The target is a TraR/DksA C4-type zinc finger protein from Shewanella. Its binding site spans a helical face and neighboring loops, mixing nonpolar patches with charged side chains, and an 82-residue minibinder meets it mainly through its second and third helices.

Target sequence: MNNNSVRQVLSEVEADLRADLERQQISQLGSLASSATISELIEMLTQLKRCDDSLFIQLTKLDAAYCQLDIGMYGLCADCESEIESHRLQQDPLEQRCAACSAEFYHQHRQELRLTH

Starting binder sequence: LKELVEELIRRYRKGEFDRSFFILLMKIAEKLEDKAAENPEKAEIFVKAILKIRKIMRKYAKGEFDEEDAEELIELLEFLIN

All structures here are computed, and every effect on binding is a prediction from the modelled interface, not a measurement. Substitutions are always in the binder. Each design is built on and compared with the template, the best design so far, initially the starting sequence.

Is Glu30→Gln/Ala36→Val better than the template, worse, or a tie? Better, by prediction, and it becomes the template. In helix 2, Glu30 forms a salt bridge with target Arg97 but lies near the like charge of target Asp79. Neutral Gln gives up both, keeps its packing and hydrogen bonds to target Gln96, plausibly a useful trade. Val36 only grazes target Cys51 and Phe56, though its share of the gain cannot be separated.

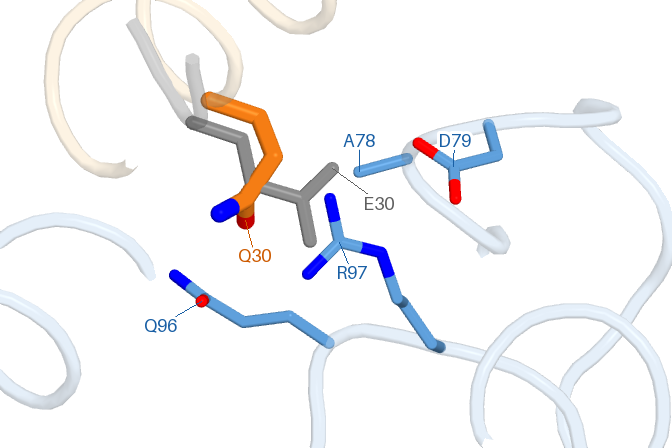
Glu30→Gln beside target Ala78, Asp79, Gln96 and Arg97, with the old side chain gray, the new one orange and target residues blue. These views use one predicted model apiece and draw its polar contacts as dashes; the description keeps to bonds found in a majority of the models.

Would Gln30→Asp/Glu33→Thr be a step backward? Yes, predicted binding worsens, and the template stays. Asp30 pairs with target Arg97 but brings negative charge back near target Asp79 and no longer packs against Gln96 or Arg97. Thr33, also in helix 2, loses the hydrogen bond to target Gln96 and hardly reaches target Thr60. Both side chains may be too short.

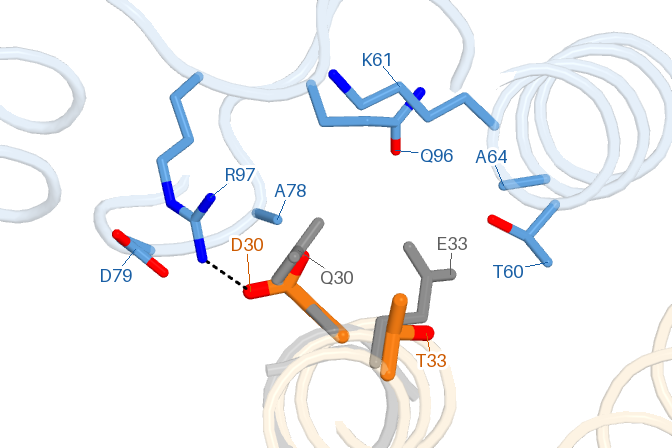
Gln30→Asp/Glu33→Thr near target Thr60, Asp79, Gln96 and Arg97.

Could Glu41→Ser/Arg54→His weaken the interaction? Unlikely; it is predicted to strengthen it, and this design becomes the template. Loop position 41 has no lasting target contact either way. In helix 3, His54 lies against target Asp63, Ala64 and Cys67, as Arg did, and adds a hydrogen bond to Asp63, so a compact polar ring may suit this spot. Binder Glu33 also gains a salt bridge with target Lys61.

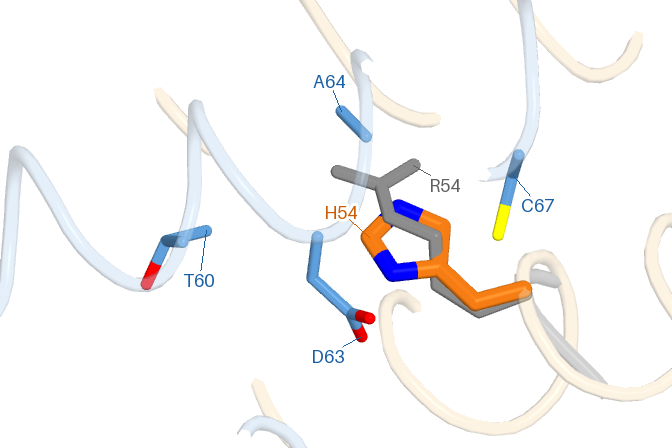
Arg54→His beside target Asp63, Ala64 and Cys67.

Would Met26→Tyr/Ala37→Pro be a gain or a loss? A predicted loss, so it is set aside. In helix 2, Tyr26 keeps Met's packing on target Gln68 and Met73, adds Ala78 and hydrogen bonds to the backbone of Leu76. Pro37 merely brushes target Cys51, and binder Glu33 loses its salt bridge. Proline lacks the backbone NH that helices rely on, so it may distort the end of helix 2.

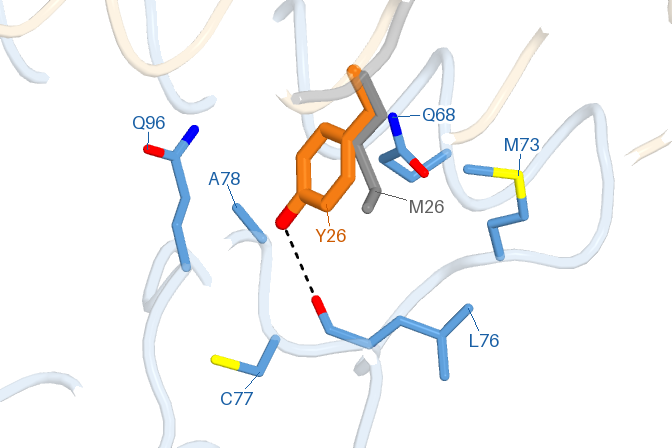
Met26→Tyr among target Gln68, Met73, Leu76 and Ala78.

Does Glu44→Lys/Arg58→Pro leave binding better or worse? Worse, in the prediction, and the template stands. Lys44 rests on target Thr46 just as Glu did. Pro58 gives up Arg's hydrogen bond to target Ser39, salt bridge with Asp63 and packing on Cys67. It also sits within helix 3, and a disturbed helix could explain why nearby binder Tyr60 loses target Ile71.

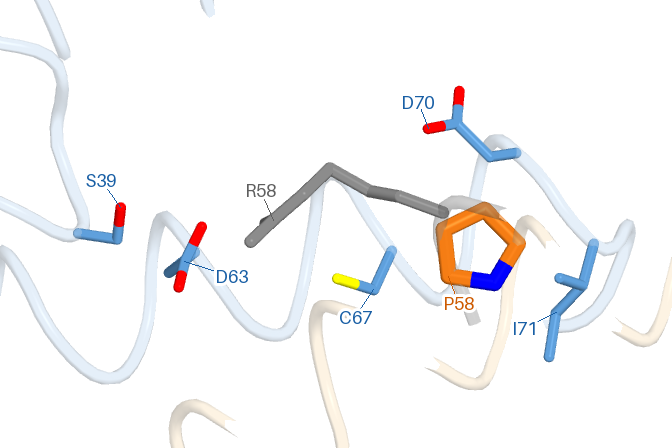
Arg58→Pro near target Ser39, Asp63, Cys67 and Ile71.

Which describes Gln30→Leu/Glu33→Asp/His54→Arg: better, worse or tied? Worse, as computed, so none is kept. Leu30 preserves the packing but cannot hydrogen bond to target Gln96. The shorter Asp33 loses its bonds to target Lys61 and Gln96. Arg54 trades the hydrogen bond to target Asp63 for a salt bridge. The result fits a preference for His54 without isolating it.

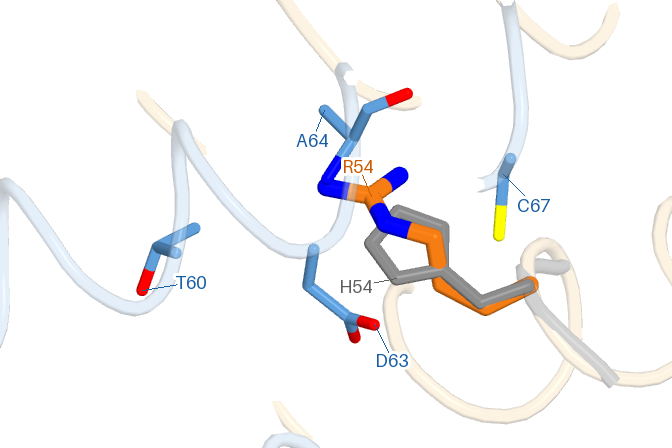
His54→Arg beside target Asp63, Ala64 and Cys67.

Would Ile23→His/Glu33→Gln/Val47→Gly set the binder back? Yes, modelled binding weakens, and the template remains. In helix 2, His23 adds hydrogen bonds to target Glu81 and the Cys77 backbone, but binder Lys27 loses its salt bridge with Glu81. Gln33 holds only its bond to target Gln96. Gly47 removes the side chain that packs on target Thr46 and may loosen helix 3.

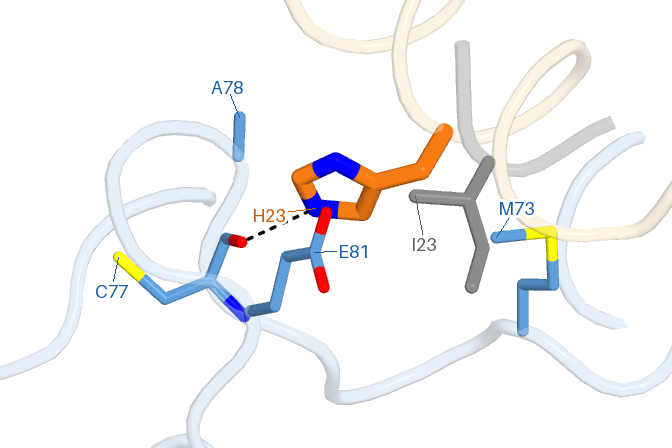
Ile23→His beside target Met73, Cys77, Ala78 and Glu81.

Might Met26→Phe/Asp34→Gly/Ile50→His weaken binding? Yes, the predicted drop is large, and the design is discarded. Phe26 leaves target Met73 for Ala78 and Gln96, while His50, like Ile, only skims target Thr60. The clearest loss is at position 34 in helix 2, where Gly can supply neither Asp's salt bridge with target Arg97 nor its packing on Phe105, although all three substitutions may contribute.

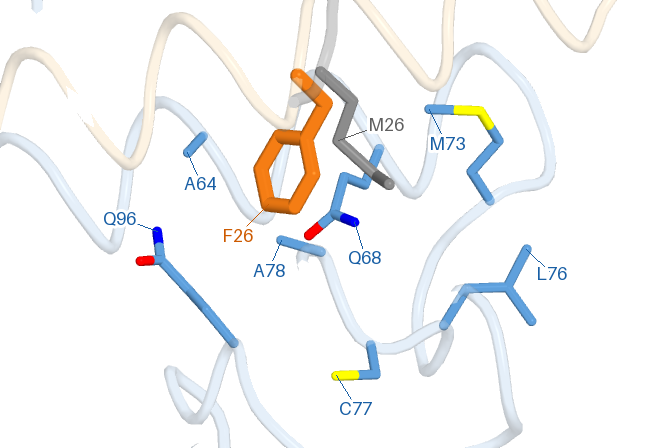
Met26→Phe near target Gln68, Met73, Ala78 and Gln96.

Is Glu33→Pro/Tyr60→Leu a gain or a loss? A large loss, by prediction, leaving the template in place. Pro33 still touches target Thr60 but forfeits the bonds to Lys61 and Gln96, and it probably strains helix 2. Late in helix 3, the smaller Leu60 fails to keep the tyrosine's contact with target Ile71.

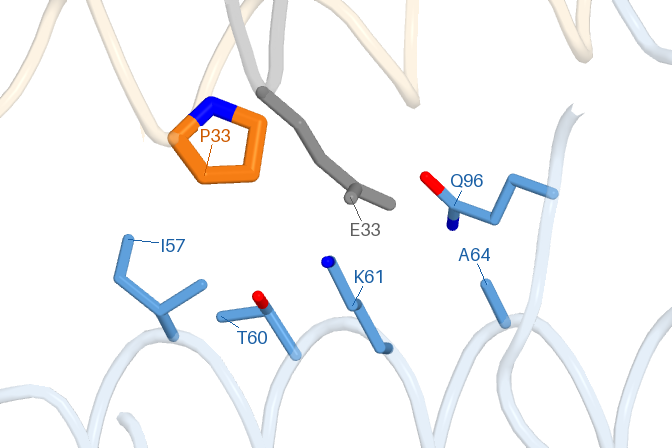
Glu33→Pro near target Thr60, Lys61 and Gln96.

Does Glu33→Gln/Arg58→Gly make the binder better or worse? Neither; predicted binding looks about equal, and the template is retained. Gln33 keeps the contacts with target Thr60 and Gln96, losing only the salt bridge to Lys61. Gly58 sheds all of Arg's contacts. Those seem dispensable, which suggests that the earlier Pro58 design suffers from its backbone or from Lys44 instead.

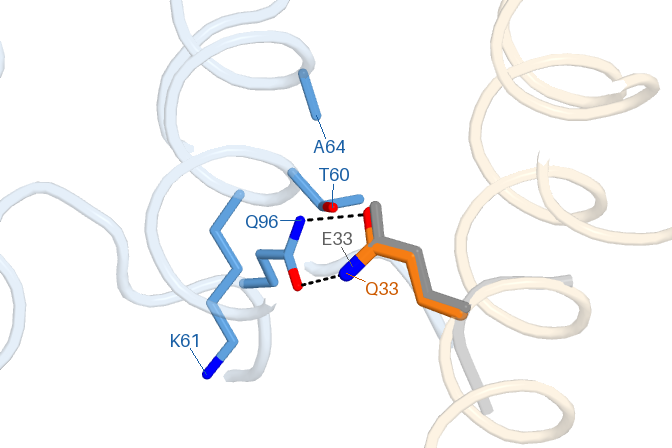
Glu33→Gln beside target Thr60, Lys61 and Gln96.

Better, worse or a tie: where does Glu33→Asp/Arg58→Lys fall? A computed tie, so the template is unchanged. Lys58, also long and positive, reproduces Arg's contacts with target Ser39, Asp63 and Cys67. Asp33 this time keeps the salt bridge with target Lys61, though it loses Thr60 and Gln96. Position 33 may manage with only part of its polar network.

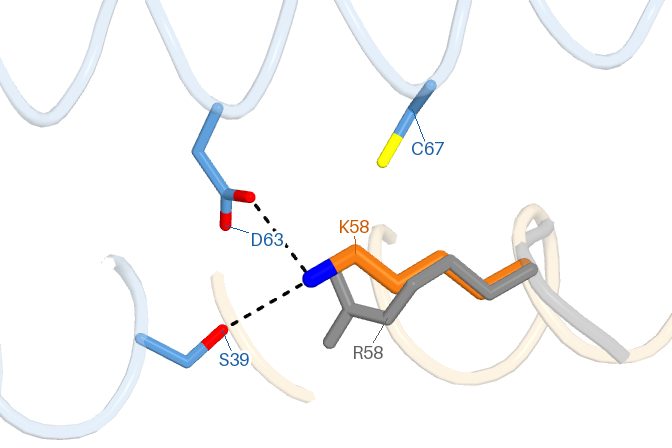
Arg58→Lys beside target Ser39, Asp63 and Cys67.

Would Ile23→Met/Met26→Tyr/Gln30→Val be a step backward? No, a predicted step forward, and it becomes the template. Met23 adds target Leu76 to its contacts with Met73 and Glu81. Tyr26 lies against target Gln68 and Ala78, and Val30 against Ala78 and Gln96, without Gln's hydrogen bond. Binder Arg19 also engages target Met73 and the Gly72 backbone. Together they may fit this partly nonpolar loop better, and Tyr26 appearing here points to Pro37 as the likelier problem in the earlier pairing.

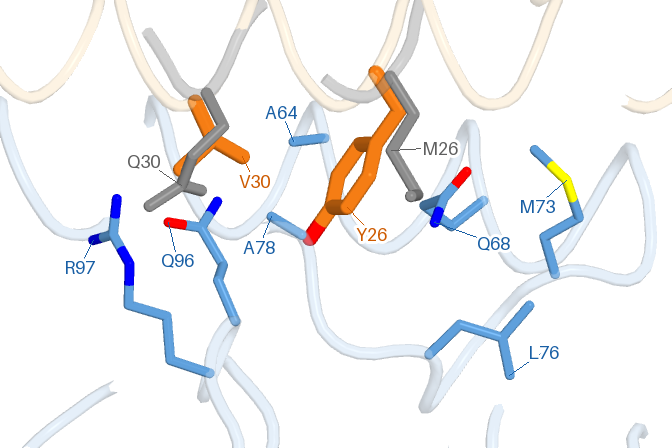
Met26→Tyr/Gln30→Val near target Gln68, Ala78 and Gln96.

Could Val36→Tyr/Ala61→Asn weaken the interaction? Yes, the prediction says it likely does, and neither is adopted. Tyr36 packs on target Cys51, Phe56 and Ile57 and hydrogen bonds to the Cys51 backbone, while Asn61 touches target Asp70 as Ala did. These contacts do not explain the decline, though the bulky ring may shift the binder, since its Val47 loses target Thr46 and its Met57 loses target Gln68.

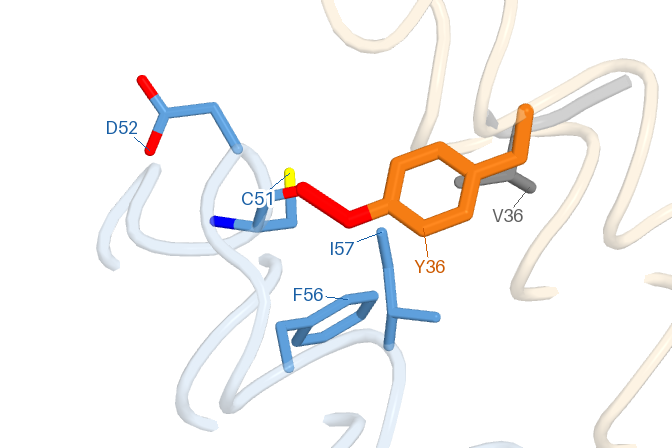
Val36→Tyr beside target Cys51, Phe56 and Ile57.

Would Met23→Lys/Lys27→Trp/Val47→His bring a gain or a loss? A large predicted loss, so the template holds. Lys23 takes over the salt bridge to target Glu81 from position 27 but loses Leu76. Trp27 spreads across target Ala78, Cys80 and Glu81 and bonds to the Cys77 backbone. His47 exchanges target Thr46 for Ile42 and keeps Phe56. Contacts remain plentiful, so the cost may come from placing polar groups against nonpolar surface.

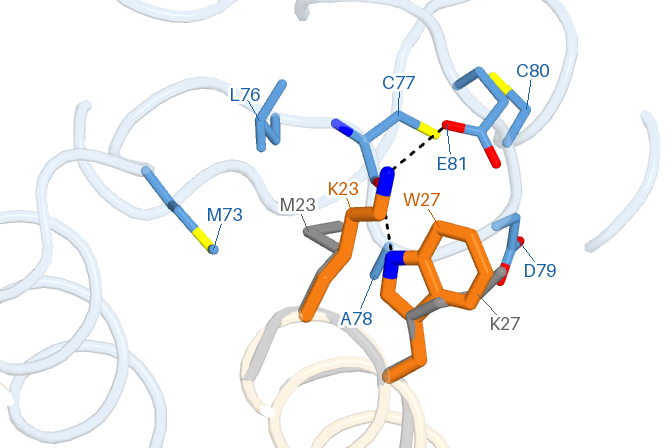
Met23→Lys/Lys27→Trp near target Met73, Cys77, Ala78, Cys80 and Glu81.

Does Arg19→Tyr/Glu38→Gln/Met57→Leu leave binding better or worse? Neither, as modelled, and the template carries on. Early in helix 2, Tyr19 keeps target Met73 but loses the backbone bond to Gly72. Gln38 removes a like charge near target Glu112. In helix 3, Leu57 keeps target Cys67 and Ile71 but not Gln68. Small gains and losses may cancel.

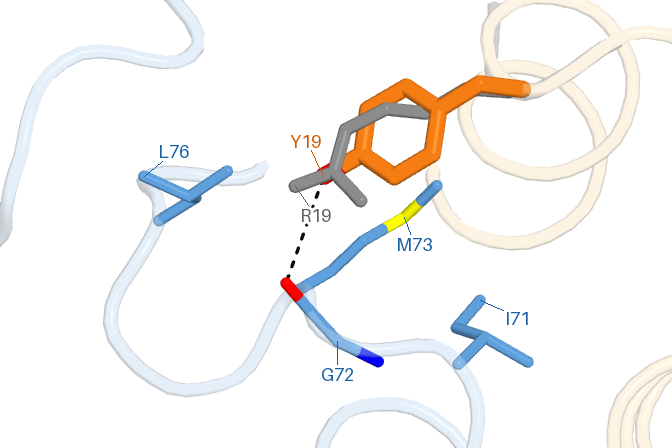
Arg19→Tyr near target Gly72 and Met73.

Is Val30→Gln/Lys31→Phe/Tyr60→Ile better, worse or tied? Much worse, by prediction, and it is dropped. Gln30 hydrogen bonds to target Gln96 and Arg97, and Phe31 removes a like charge near Arg97 without making a steady contact itself. Both look harmless at the interface. Ile60, however, loses target Ile71, as Leu60 did in another steep decline, which suggests that the tyrosine matters.

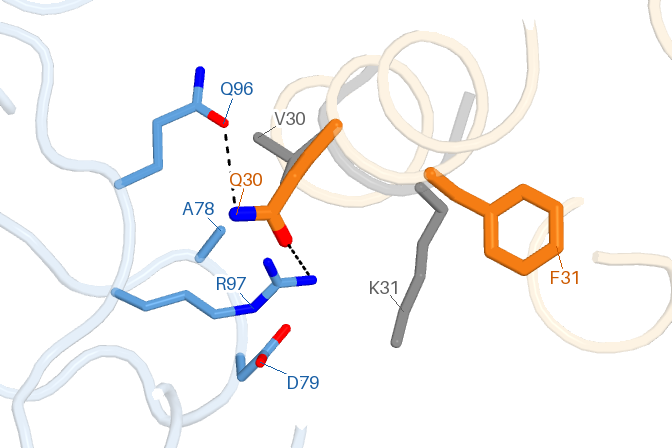
Val30→Gln/Lys31→Phe near target Ala78, Gln96 and Arg97.

Would Arg19→Trp/Lys31→Pro move the binder backward? Yes, binding is expected to worsen, and the template stays. Trp19 packs on target Gly72 and Met73 but lacks Arg's backbone hydrogen bond. Pro31 removes the like charge near target Arg97, yet a proline in the middle of helix 2 probably costs more than that saves.

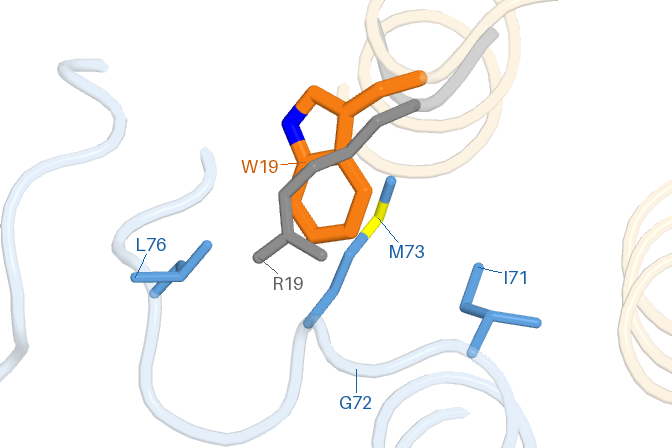
Arg19→Trp beside target Gly72 and Met73.

Might Val36→Ile/Met57→Glu weaken the interaction? Unlikely; predicted binding stays similar, and the template is kept. Ile36 makes firmer contact with target Phe56. Glu57 retains target Cys67 but loses Gln68 and Ile71, while binder Phe22 comes to rest on Ile71. The new nonpolar packing may offset what Met provided.

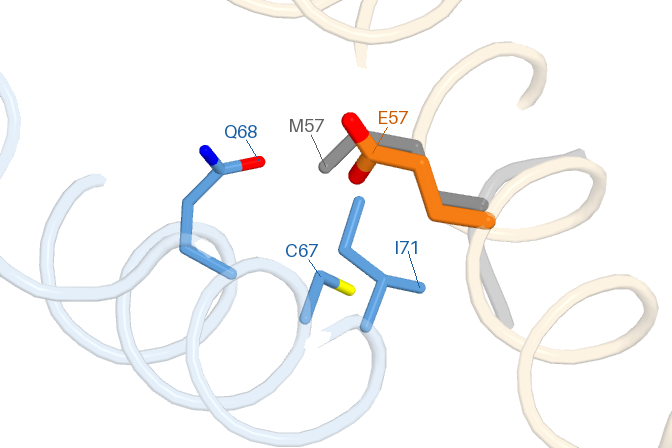
Met57→Glu near target Cys67, Gln68 and Ile71.

Would Glu33→Ser/His54→Val be a gain or a loss? A predicted loss, so it is not carried forward. Ser33 is too short to bond with target Lys61 or Gln96 and scarcely meets Thr60. Val54 still touches target Asp63 and Cys67 but loses Ala64 and the hydrogen bond to Asp63. Either loss of polar contact could be responsible.

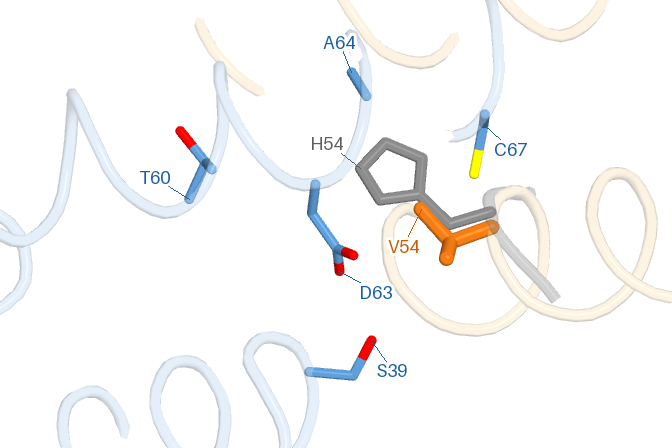
His54→Val near target Asp63, Ala64 and Cys67.

The best design overall differs from the start by Ile23→Met/Met26→Tyr/Glu30→Val/Ala36→Val/Glu41→Ser/Arg54→His. It is predicted to bind far better, with a confidently modelled interface.

Final binder sequence: LKELVEELIRRYRKGEFDRSFFMLLYKIAVKLEDKVAENPSKAEIFVKAILKIHKIMRKYAKGEFDEEDAEELIELLEFLIN

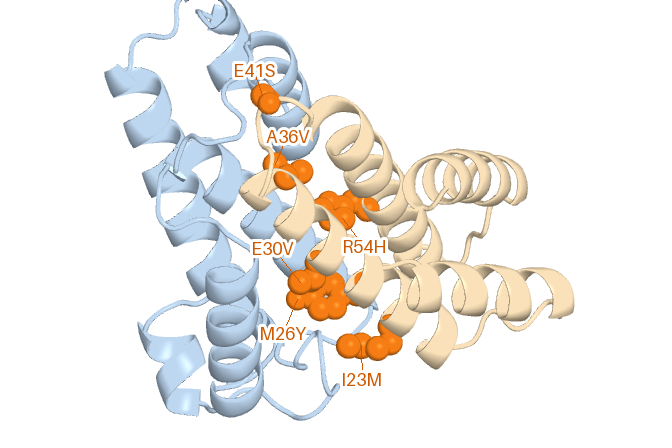
The whole final complex, with the target pale blue, the binder pale orange and side chains that differ from the start shown as orange spheres.

Since substitutions come in groups, the lessons for single positions are inferences. Along helix 2, the predictions favor Met23, Tyr26 and an uncharged residue such as Val at 30, covering the target surface around Met73, Leu76 and Ala78. Around these they favor complementary charges: binder Lys27 for target Glu81, binder Asp34 for target Arg97, and binder Glu33 for target Lys61 and Gln96, with Gln or Asp sometimes tolerated at 33. Along helix 3, they favor a small nonpolar Val47 against target Thr46 and Phe56, His54 bonding to target Asp63, and Tyr60 against target Ile71. Positions 57 and 58 appear more forgiving, and 36 accepts Val or Ile. The predictions disfavor proline in either helix, glycine at 34 or 47, Ser or Thr at 33, aliphatic replacements for Tyr60, and bulky rings at 27 or 36, even when those rings add contacts.